Side-chain edits to a minibinder against a MOSC domain-containing protein

The target was a MOSC domain-containing protein, possibly one domain of a longer chain. Its site consisted largely of loops and helices, mixing nonpolar patches with many lysines and arginines, and the 89-residue minibinder faced it mainly with β-strands.

Target sequence: MMKISKLYKYPIKSLTPLESDSLDLNKFGYINGDRLFGFRFQNAGDRDNYEWQRKTSFAALMHMPQIAKLKVDFNEQTKILIVKNNEEIIIESHIDLNRSEIETNFTNFVLETDRSLIEKFPERFPFMLIGGEDHAHFHDGKDGGVTLHSQESLNDLNKKIGYEIDHQRFRSNIIIEGIEPWEEFNWIGKQIVINNLNFRVEKPVTRCLAINCNPEDGTRDKNVLKSMLDFQDKKPPEFSVKLIPLNNAGKISVGDPVHIS

Starting binder sequence: GEFIIYDSDSKKIGEEETDDEKEEIKDMIKVLKEVREKDEEDEFYLVSPDDDKLYHIVFDDTMLYILDTDNELREVDVDDEEEFLSVIN

Backbone model:
Amino acid sequence: MMKISKLYKYPIKSLTPLESDSLDLNKFGYINGDRLFGFRFQNAGDRDNYEWQRKTSFAALMHMPQIAKLKVDFNEQTKILIVKNNEEIIIESHIDLNRSEIETNFTNFVLETDRSLIEKFPERFPFMLIGGEDHAHFHDGKDGGVTLHSQESLNDLNKKIGYEIDHQRFRSNIIIEGIEPWEEFNWIGKQIVINNLNFRVEKPVTRCLAINCNPEDGTRDKNVLKSMLDFQDKKPPEFSVKLIPLNNAGKISVGDPVHIS
Amino acid sequence: GEFIIYDSDSKKIGEEETDDEKEEIKDMIKVLKEVREKDEEDEFYLVSPDDDKLYHIVFDDTMLYILDTDNELREVDVDDEEEFLSVIN
Repeated sequence: MMKISKLYKYPIKSLTPLESDSLDLNKFGYINGDRLFGFRFQNAGDRDNYEWQRKTSFAALMHMPQIAKLKVDFNEQTKILIVKNNEEIIIESHIDLNRSEIETNFTNFVLETDRSLIEKFPERFPFMLIGGEDHAHFHDGKDGGVTLHSQESLNDLNKKIGYEIDHQRFRSNIIIEGIEPWEEFNWIGKQIVINNLNFRVEKPVTRCLAINCNPEDGTRDKNVLKSMLDFQDKKPPEFSVKLIPLNNAGKISVGDPVHIS
Repeated sequence: GEFIIYDSDSKKIGEEETDDEKEEIKDMIKVLKEVREKDEEDEFYLVSPDDDKLYHIVFDDTMLYILDTDNELREVDVDDEEEFLSVIN
């Protein structure tokens, strides 16, 4: 029986996932609290401008893999953000009331790990922490969306590339189990149903060099992208599928069955 | 060599093959800029099948980000063809 095995959201663009037993979809079709915030370059816009921008305007794993080293915990009720570098707390602050402190400490971490950045691009720093509005999102794609892959596809990928990598490299929201490897890719153009919610399976997700970043320490320790290029016929590698919610609101939970409609 | 050009959805949008490496890359840059302007696409993949290399290219207003499968990231002025040539090999 096909079912949800794990659920994730990512409160801050490119930073630590929060694993949850359930996710709520809001009226805009976004997962509540998913990519709700981002650390944007100082010169990429005014502080009150929350319009979507490309990941090149932000701290992101593609070009700053070292931020994966940070461990983020965020309490959505109290709004307290805790960020650790290894065992050291470098931020413990209210995300709405203490943004200046958060921005300073995050910027210090980035510039300490790569001091050349301030010399090359002084106008980018300090970062701005933007977000917190339900209609604004900081997904890599302008349309946002909900992403899904299966445990079986990950298992088969690991066999084919000859080493083991974790779900977190792909940063999907929904992990399912109980299907043949890669079967979710045959769903593209069709609909699936989870807990009476309908999703169109829109397209595969094309992967960038961010997947080479180790989610535990920020190093580019495995060349996952190149390994996938080889077994996917020298085409840009694809993993996960993008879902478009067709209902405006609802909840999905771990254990919910998944049906092809 | 040969380069195959894909958009951000992995759709093939072009390919280049010529004996003149400089002219090949110049033609490729032209194709990328034309597709960027026409389709408002800022993200591309270049694949060199013979060299087992992929370049992920992301346009900003004044800069290109070029990431390759050797885990190299380069930030290149969007109008600096010589620098672009040096990165792509």

All structures and changes in binding described here were computed, and none was measured. Each candidate was made from, and compared with, the best design so far, called the template. All edits were to the binder.

(1) D52→S + E75→W was predicted to bind more tightly and became the template. On strand 4, D52 had formed a salt bridge with target K234 but lay near the like-charged target D230. Serine hydrogen-bonded to target K234 and, through the backbone, K226. On strand 6, tryptophan gave up a salt bridge with target R124, kept contact with F121 and reached L117 and K120. Reduced repulsion and broader nonpolar contact may both have helped.

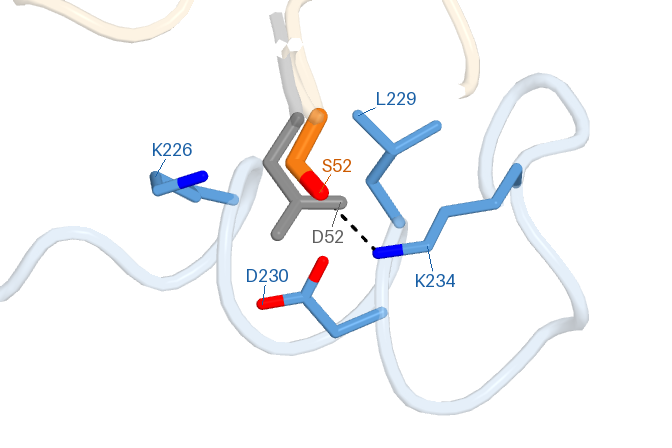
D52→S, with the old side chain in gray, the new in orange, and target K226, L229, D230 and K234 in blue. Each close-up shows one of several predicted models, with close polar atoms joined by dashes; the text goes by what most predictions agree on, which may be fewer bonds.

(2) S8→D + Y45→D was computed to be unfavorable. Loop residue 8 lost its marginal contact with target T206. On strand 3, Y45 had covered target T206 and P236, whereas the short, charged aspartate reached only P236, a likely source of the loss.

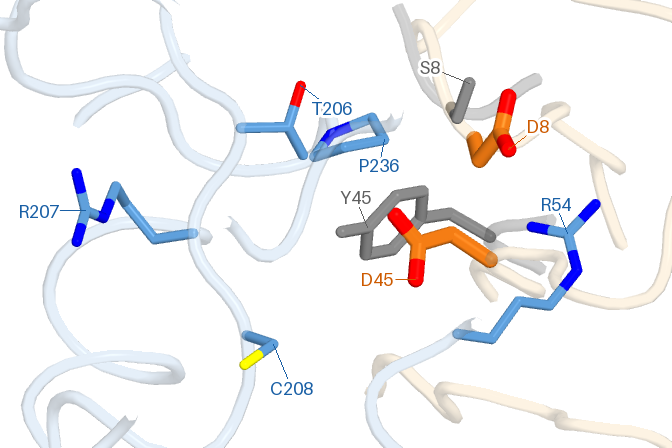
S8→D + Y45→D with target R54, T206, R207, C208 and P236.

(3) Y45→H + L54→E was predicted to be strongly deleterious, and the binder could not be placed reliably. Y45 and strand 4's L54 had both rested against target P236, with L54 also meeting target L229. More polar side chains probably suited this nonpolar patch poorly.

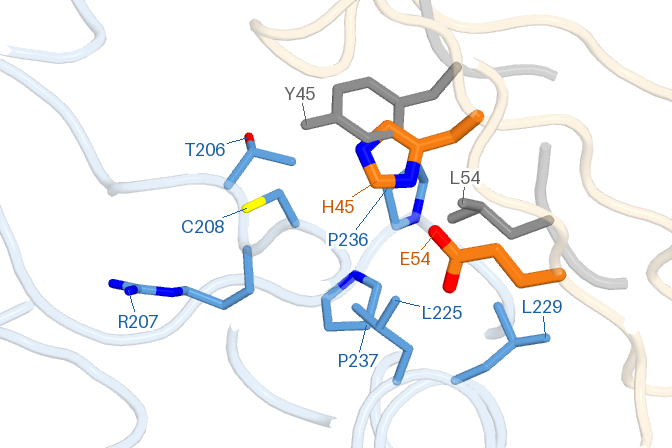
Y45→H + L54→E with target T206, L229, P236 and neighboring residues.

(4) With S52→T + L73→Y, predicted binding was weaker. Threonine lost serine's hydrogen bonds and only grazed target K226 and L229, perhaps because its extra methyl fitted badly. On strand 6, tyrosine kept leucine's contact with target H63 and added a hydrogen bond to its backbone, but binder V47 and P49 lost contacts elsewhere.

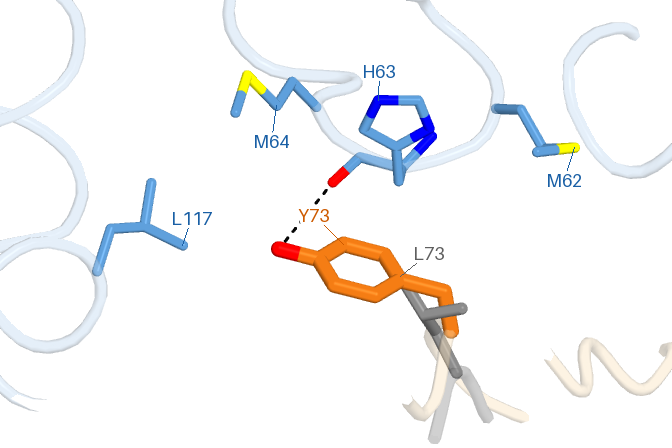
L73→Y with target M62, H63, M64 and L117.

(5) Y6→F + Y45→L was predicted to bind much more weakly. Residue 6, on strand 1, and residue 45 both still met target P236, but leucine did not reach T206, and binder S52 lost its hydrogen bond to target K234. Nonpolar character alone seemed insufficient to replace these tyrosines.

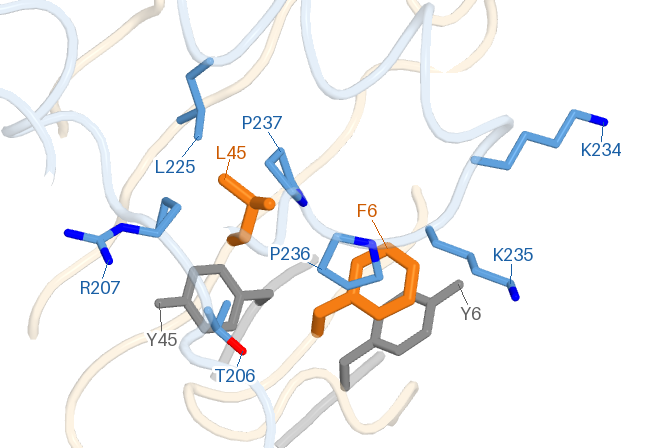
Y6→F + Y45→L with target T206, R207, K234, P236 and neighboring residues.

(6) Y6→N + N71→Y was computed to be highly unfavorable and left the binding mode uncertain. Y6 had lain against target P236, while N71, on strand 6, had hydrogen-bonded to target N212 and R220. Removing the first ring or crowding the polar contacts of N71 could each have been responsible.

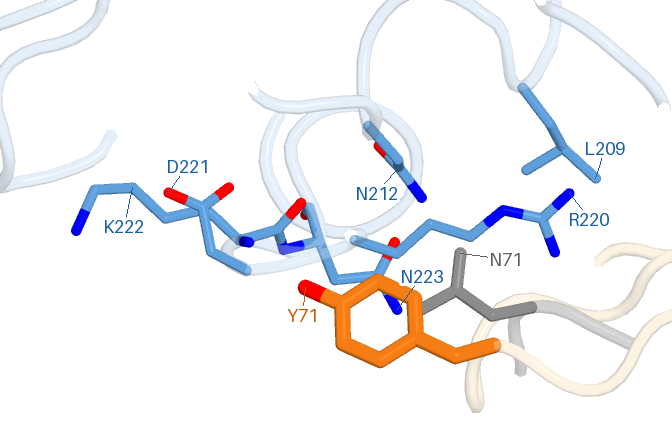
N71→Y with target L209, N212 and R220 through N223.

(7) For Y6→Q + D42→E + S52→A, predicted binding was far weaker, with no dependable model of the complex. The edits removed the ring beside target P236, lengthened a loop residue paired with target R54, and deleted the hydroxyl near target K234. Their effects could not be separated.

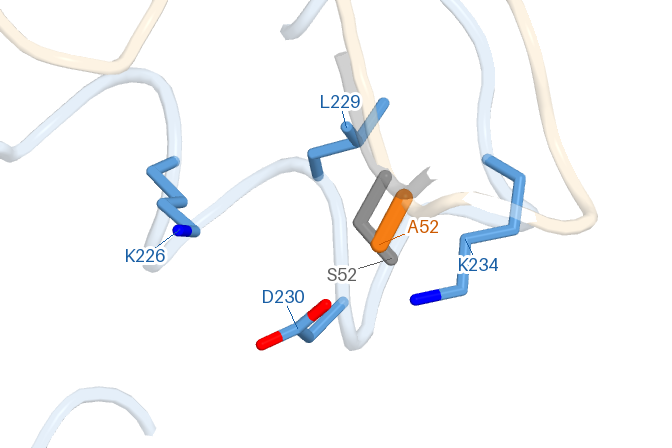
S52→A with target K226, L229, D230 and K234.

(8) V47→Y + L54→E + F59→Y was predicted to be strongly deleterious. The binder shifted, and neither residue 47, on strand 3, nor residue 54 still met target P236. Binder Y6 also left that proline, and Y45 left target T206. Residue 59, on strand 4, lost a faint contact with target R54. Added bulk and charge probably disrupted the fit around target L229 and P236.

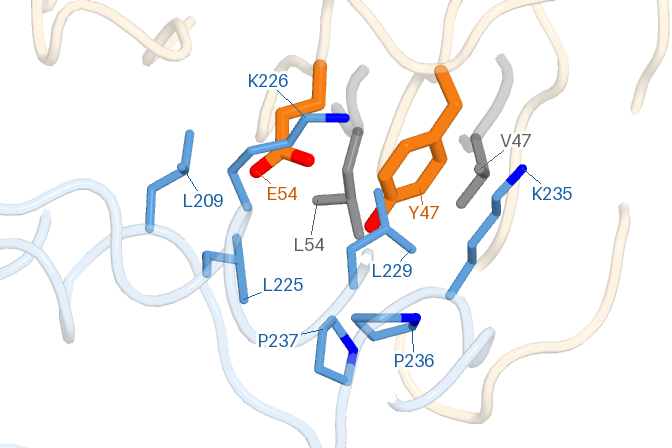
V47→Y + L54→E with target L225, L229, K235, P236 and neighboring residues.

(9) E40→D + H56→Y was computed to be favorable and was adopted as the template. Loop residue E40 had only brushed target R54, whereas aspartate formed a salt bridge and a backbone hydrogen bond with it. On strand 4, H56 had contacted target C208, and tyrosine extended this to M62 and L209. Better charge pairing and fuller nonpolar coverage were both plausible contributors.

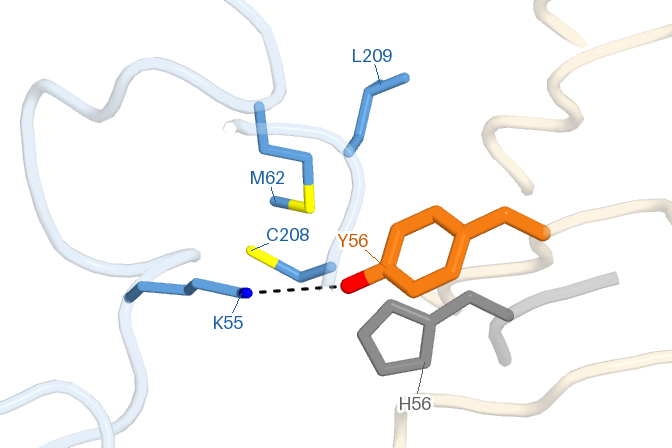
H56→Y with target K55, M62, C208 and L209.

(10) Y6→I + D40→Y + N71→W was predicted to bind much more weakly, and its placement was unreliable. It removed the ring beside target P236, the acid paired with target R54, and the amide near target N212. Any of these losses might have mattered.

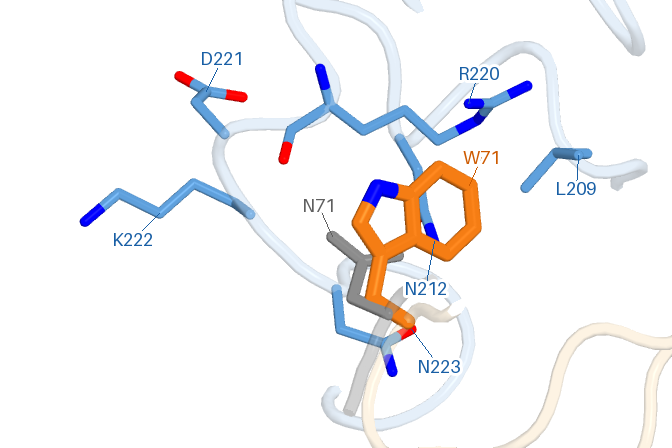
N71→W, overlaid on the template's pose, with target L209, N212 and R220 through N223.

(11) M63→I + Y65→A was computed to be highly unfavorable and gave no trustworthy binding mode. On strand 5, M63 had touched target F121 and Y65 had touched target H63. The shorter replacements probably left this side of the interface underfilled.

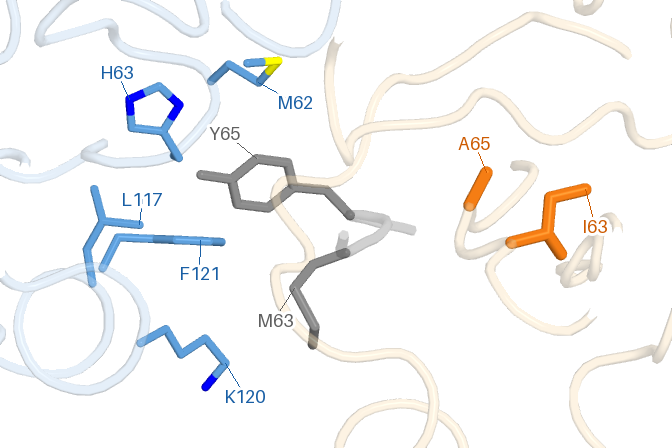
M63→I + Y65→A, overlaid on the template's pose, with target M62, H63, L117, K120 and F121.

(12) Predicted binding was weaker for F59→Y + D61→E. F59 had grazed target T56, and loop residue D61 had contacted target F121 while lying near the like-charged E123. Neither replacement held a stable contact, and binder W75 lost target L117, so this edge of the interface may have loosened.

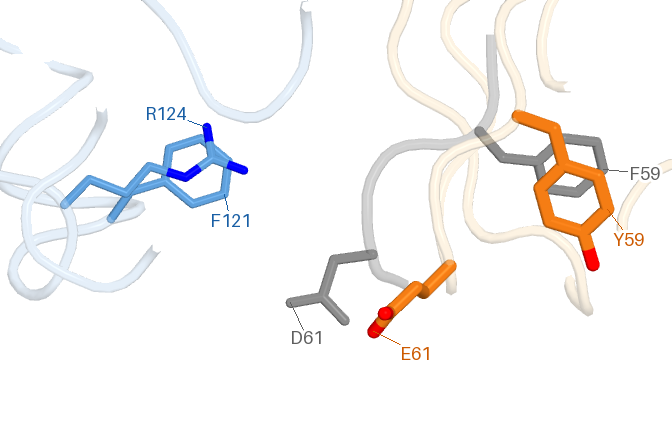
F59→Y + D61→E with target F121 and R124.

(13) S8→A + Y56→H + M63→Q was predicted to be deleterious. Residue 8 remained marginal, but histidine lost target M62 and L209, and glutamine only skimmed target F121 and R124. Binder D40 and E43 also lost their salt bridges. The result was consistent with a benefit from tyrosine at 56, without isolating it.

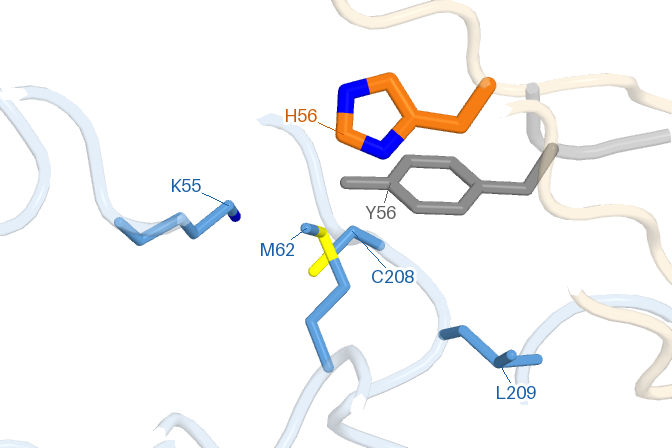
Y56→H with target K55, M62, C208 and L209.

(14) D61→I + L73→V was predicted to be roughly neutral, and the template was retained. Isoleucine removed the charge near target E123 but lost contact with F121, changes that may have offset each other. Valine met target R220 as leucine had.

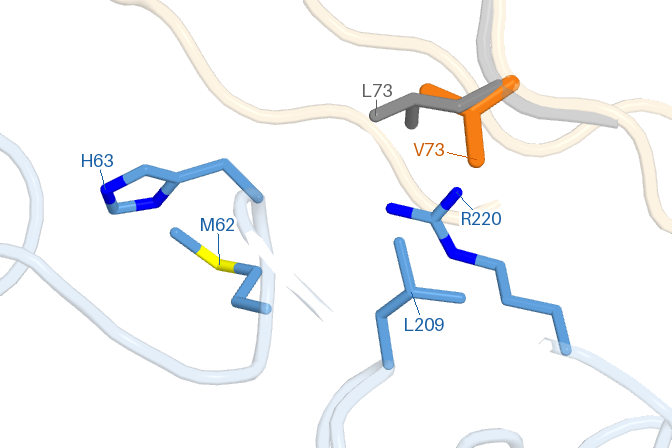
L73→V with target M62, H63, L209 and R220.

(15) F59→I + T69→Q + L73→V was predicted to bind more tightly and replaced the template. The edited residues' contacts did not explain why: residue 59 still grazed target T56, loop residue 69 lost a faint contact with target N223, and residue 73 still met target R220. Elsewhere, binder S8, S10 and R36 gained hydrogen bonds to target T206, E238 and R54, respectively, although other contacts with R54 were lost. The effect may have been indirect.

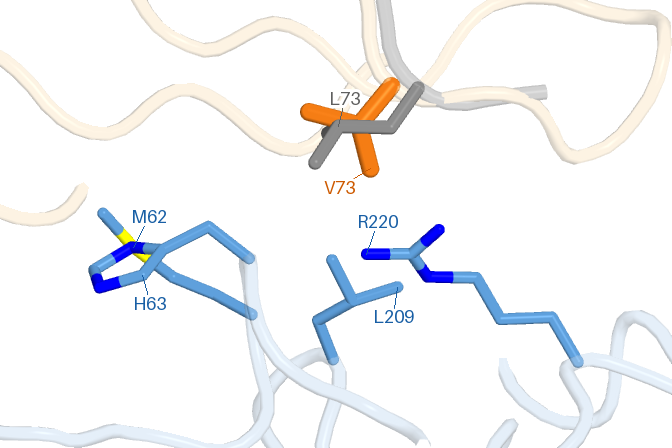
L73→V with target M62, H63, L209 and R220.

(16) S8→D + Y56→E + L67→Q was computed to be highly unfavorable. Residue 8 kept its backbone hydrogen bond to target T206. Glutamate still reached target C208 and L209, hydrogen-bonding to the latter's backbone, but lost tyrosine's contacts with K55 and L225. Glutamine, on strand 5, also remained against target L209. Burying polar groups beside that leucine was probably costly even though contact persisted.

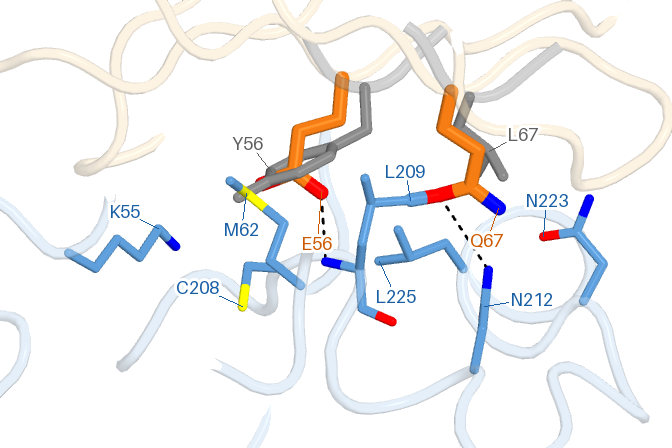
Y56→E + L67→Q with target K55, C208, L209, L225 and neighboring residues.

(17) With E43→I + Y45→E, predicted binding was far weaker and the binder's position was uncertain. On strand 3, E43 had formed a salt bridge with target K55, while Y45 had covered target T206 and P236 and hydrogen-bonded to the R207 backbone. Removing an acid beside a lysine and adding one at a largely nonpolar patch likely mismatched both positions.

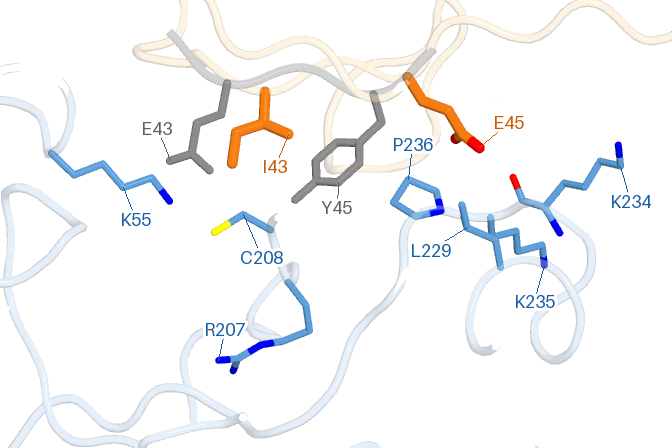
E43→I + Y45→E with target K55, R207, P236 and neighboring residues.

The best design was candidate 15, which carried E40→D + D52→S + H56→Y + F59→I + T69→Q + L73→V + E75→W. It was predicted to bind much more tightly than the starting design, and its interface was modelled with confidence.

Final binder sequence: GEFIIYDSDSKKIGEEETDDEKEEIKDMIKVLKEVREKDDEDEFYLVSPDDSKLYYIVIDDTMLYILDQDNEVRWVDVDDEEEFLSVIN

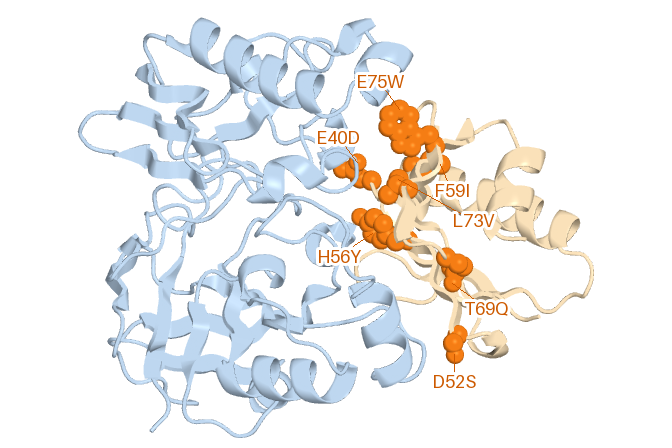
The final complex, with the target in pale blue, the binder in pale orange, and side chains that differ from the start as orange spheres.

Because edits were always combined, preferences at single positions remained inferences. The predictions favored a nonpolar and aromatic center: binder Y6 and Y45 against target P236, V47 and L54 against target L229, and Y56 and L67 against target L209. Alongside it, they favored long or aromatic side chains at binder 63, 65 and 75, facing target M62 and the L117 to F121 stretch. At the polar margins, they favored serine at binder 52 near target D230 and K234, asparagine at 71 near target N212, and acids at 40 and 43 opposite target R54 and K55. They disfavored designs that replaced Y6 or Y45, put acids at binder 45, 54 or 56, placed bulky rings at 47 or 71, or shortened the side chains at 63 and 65.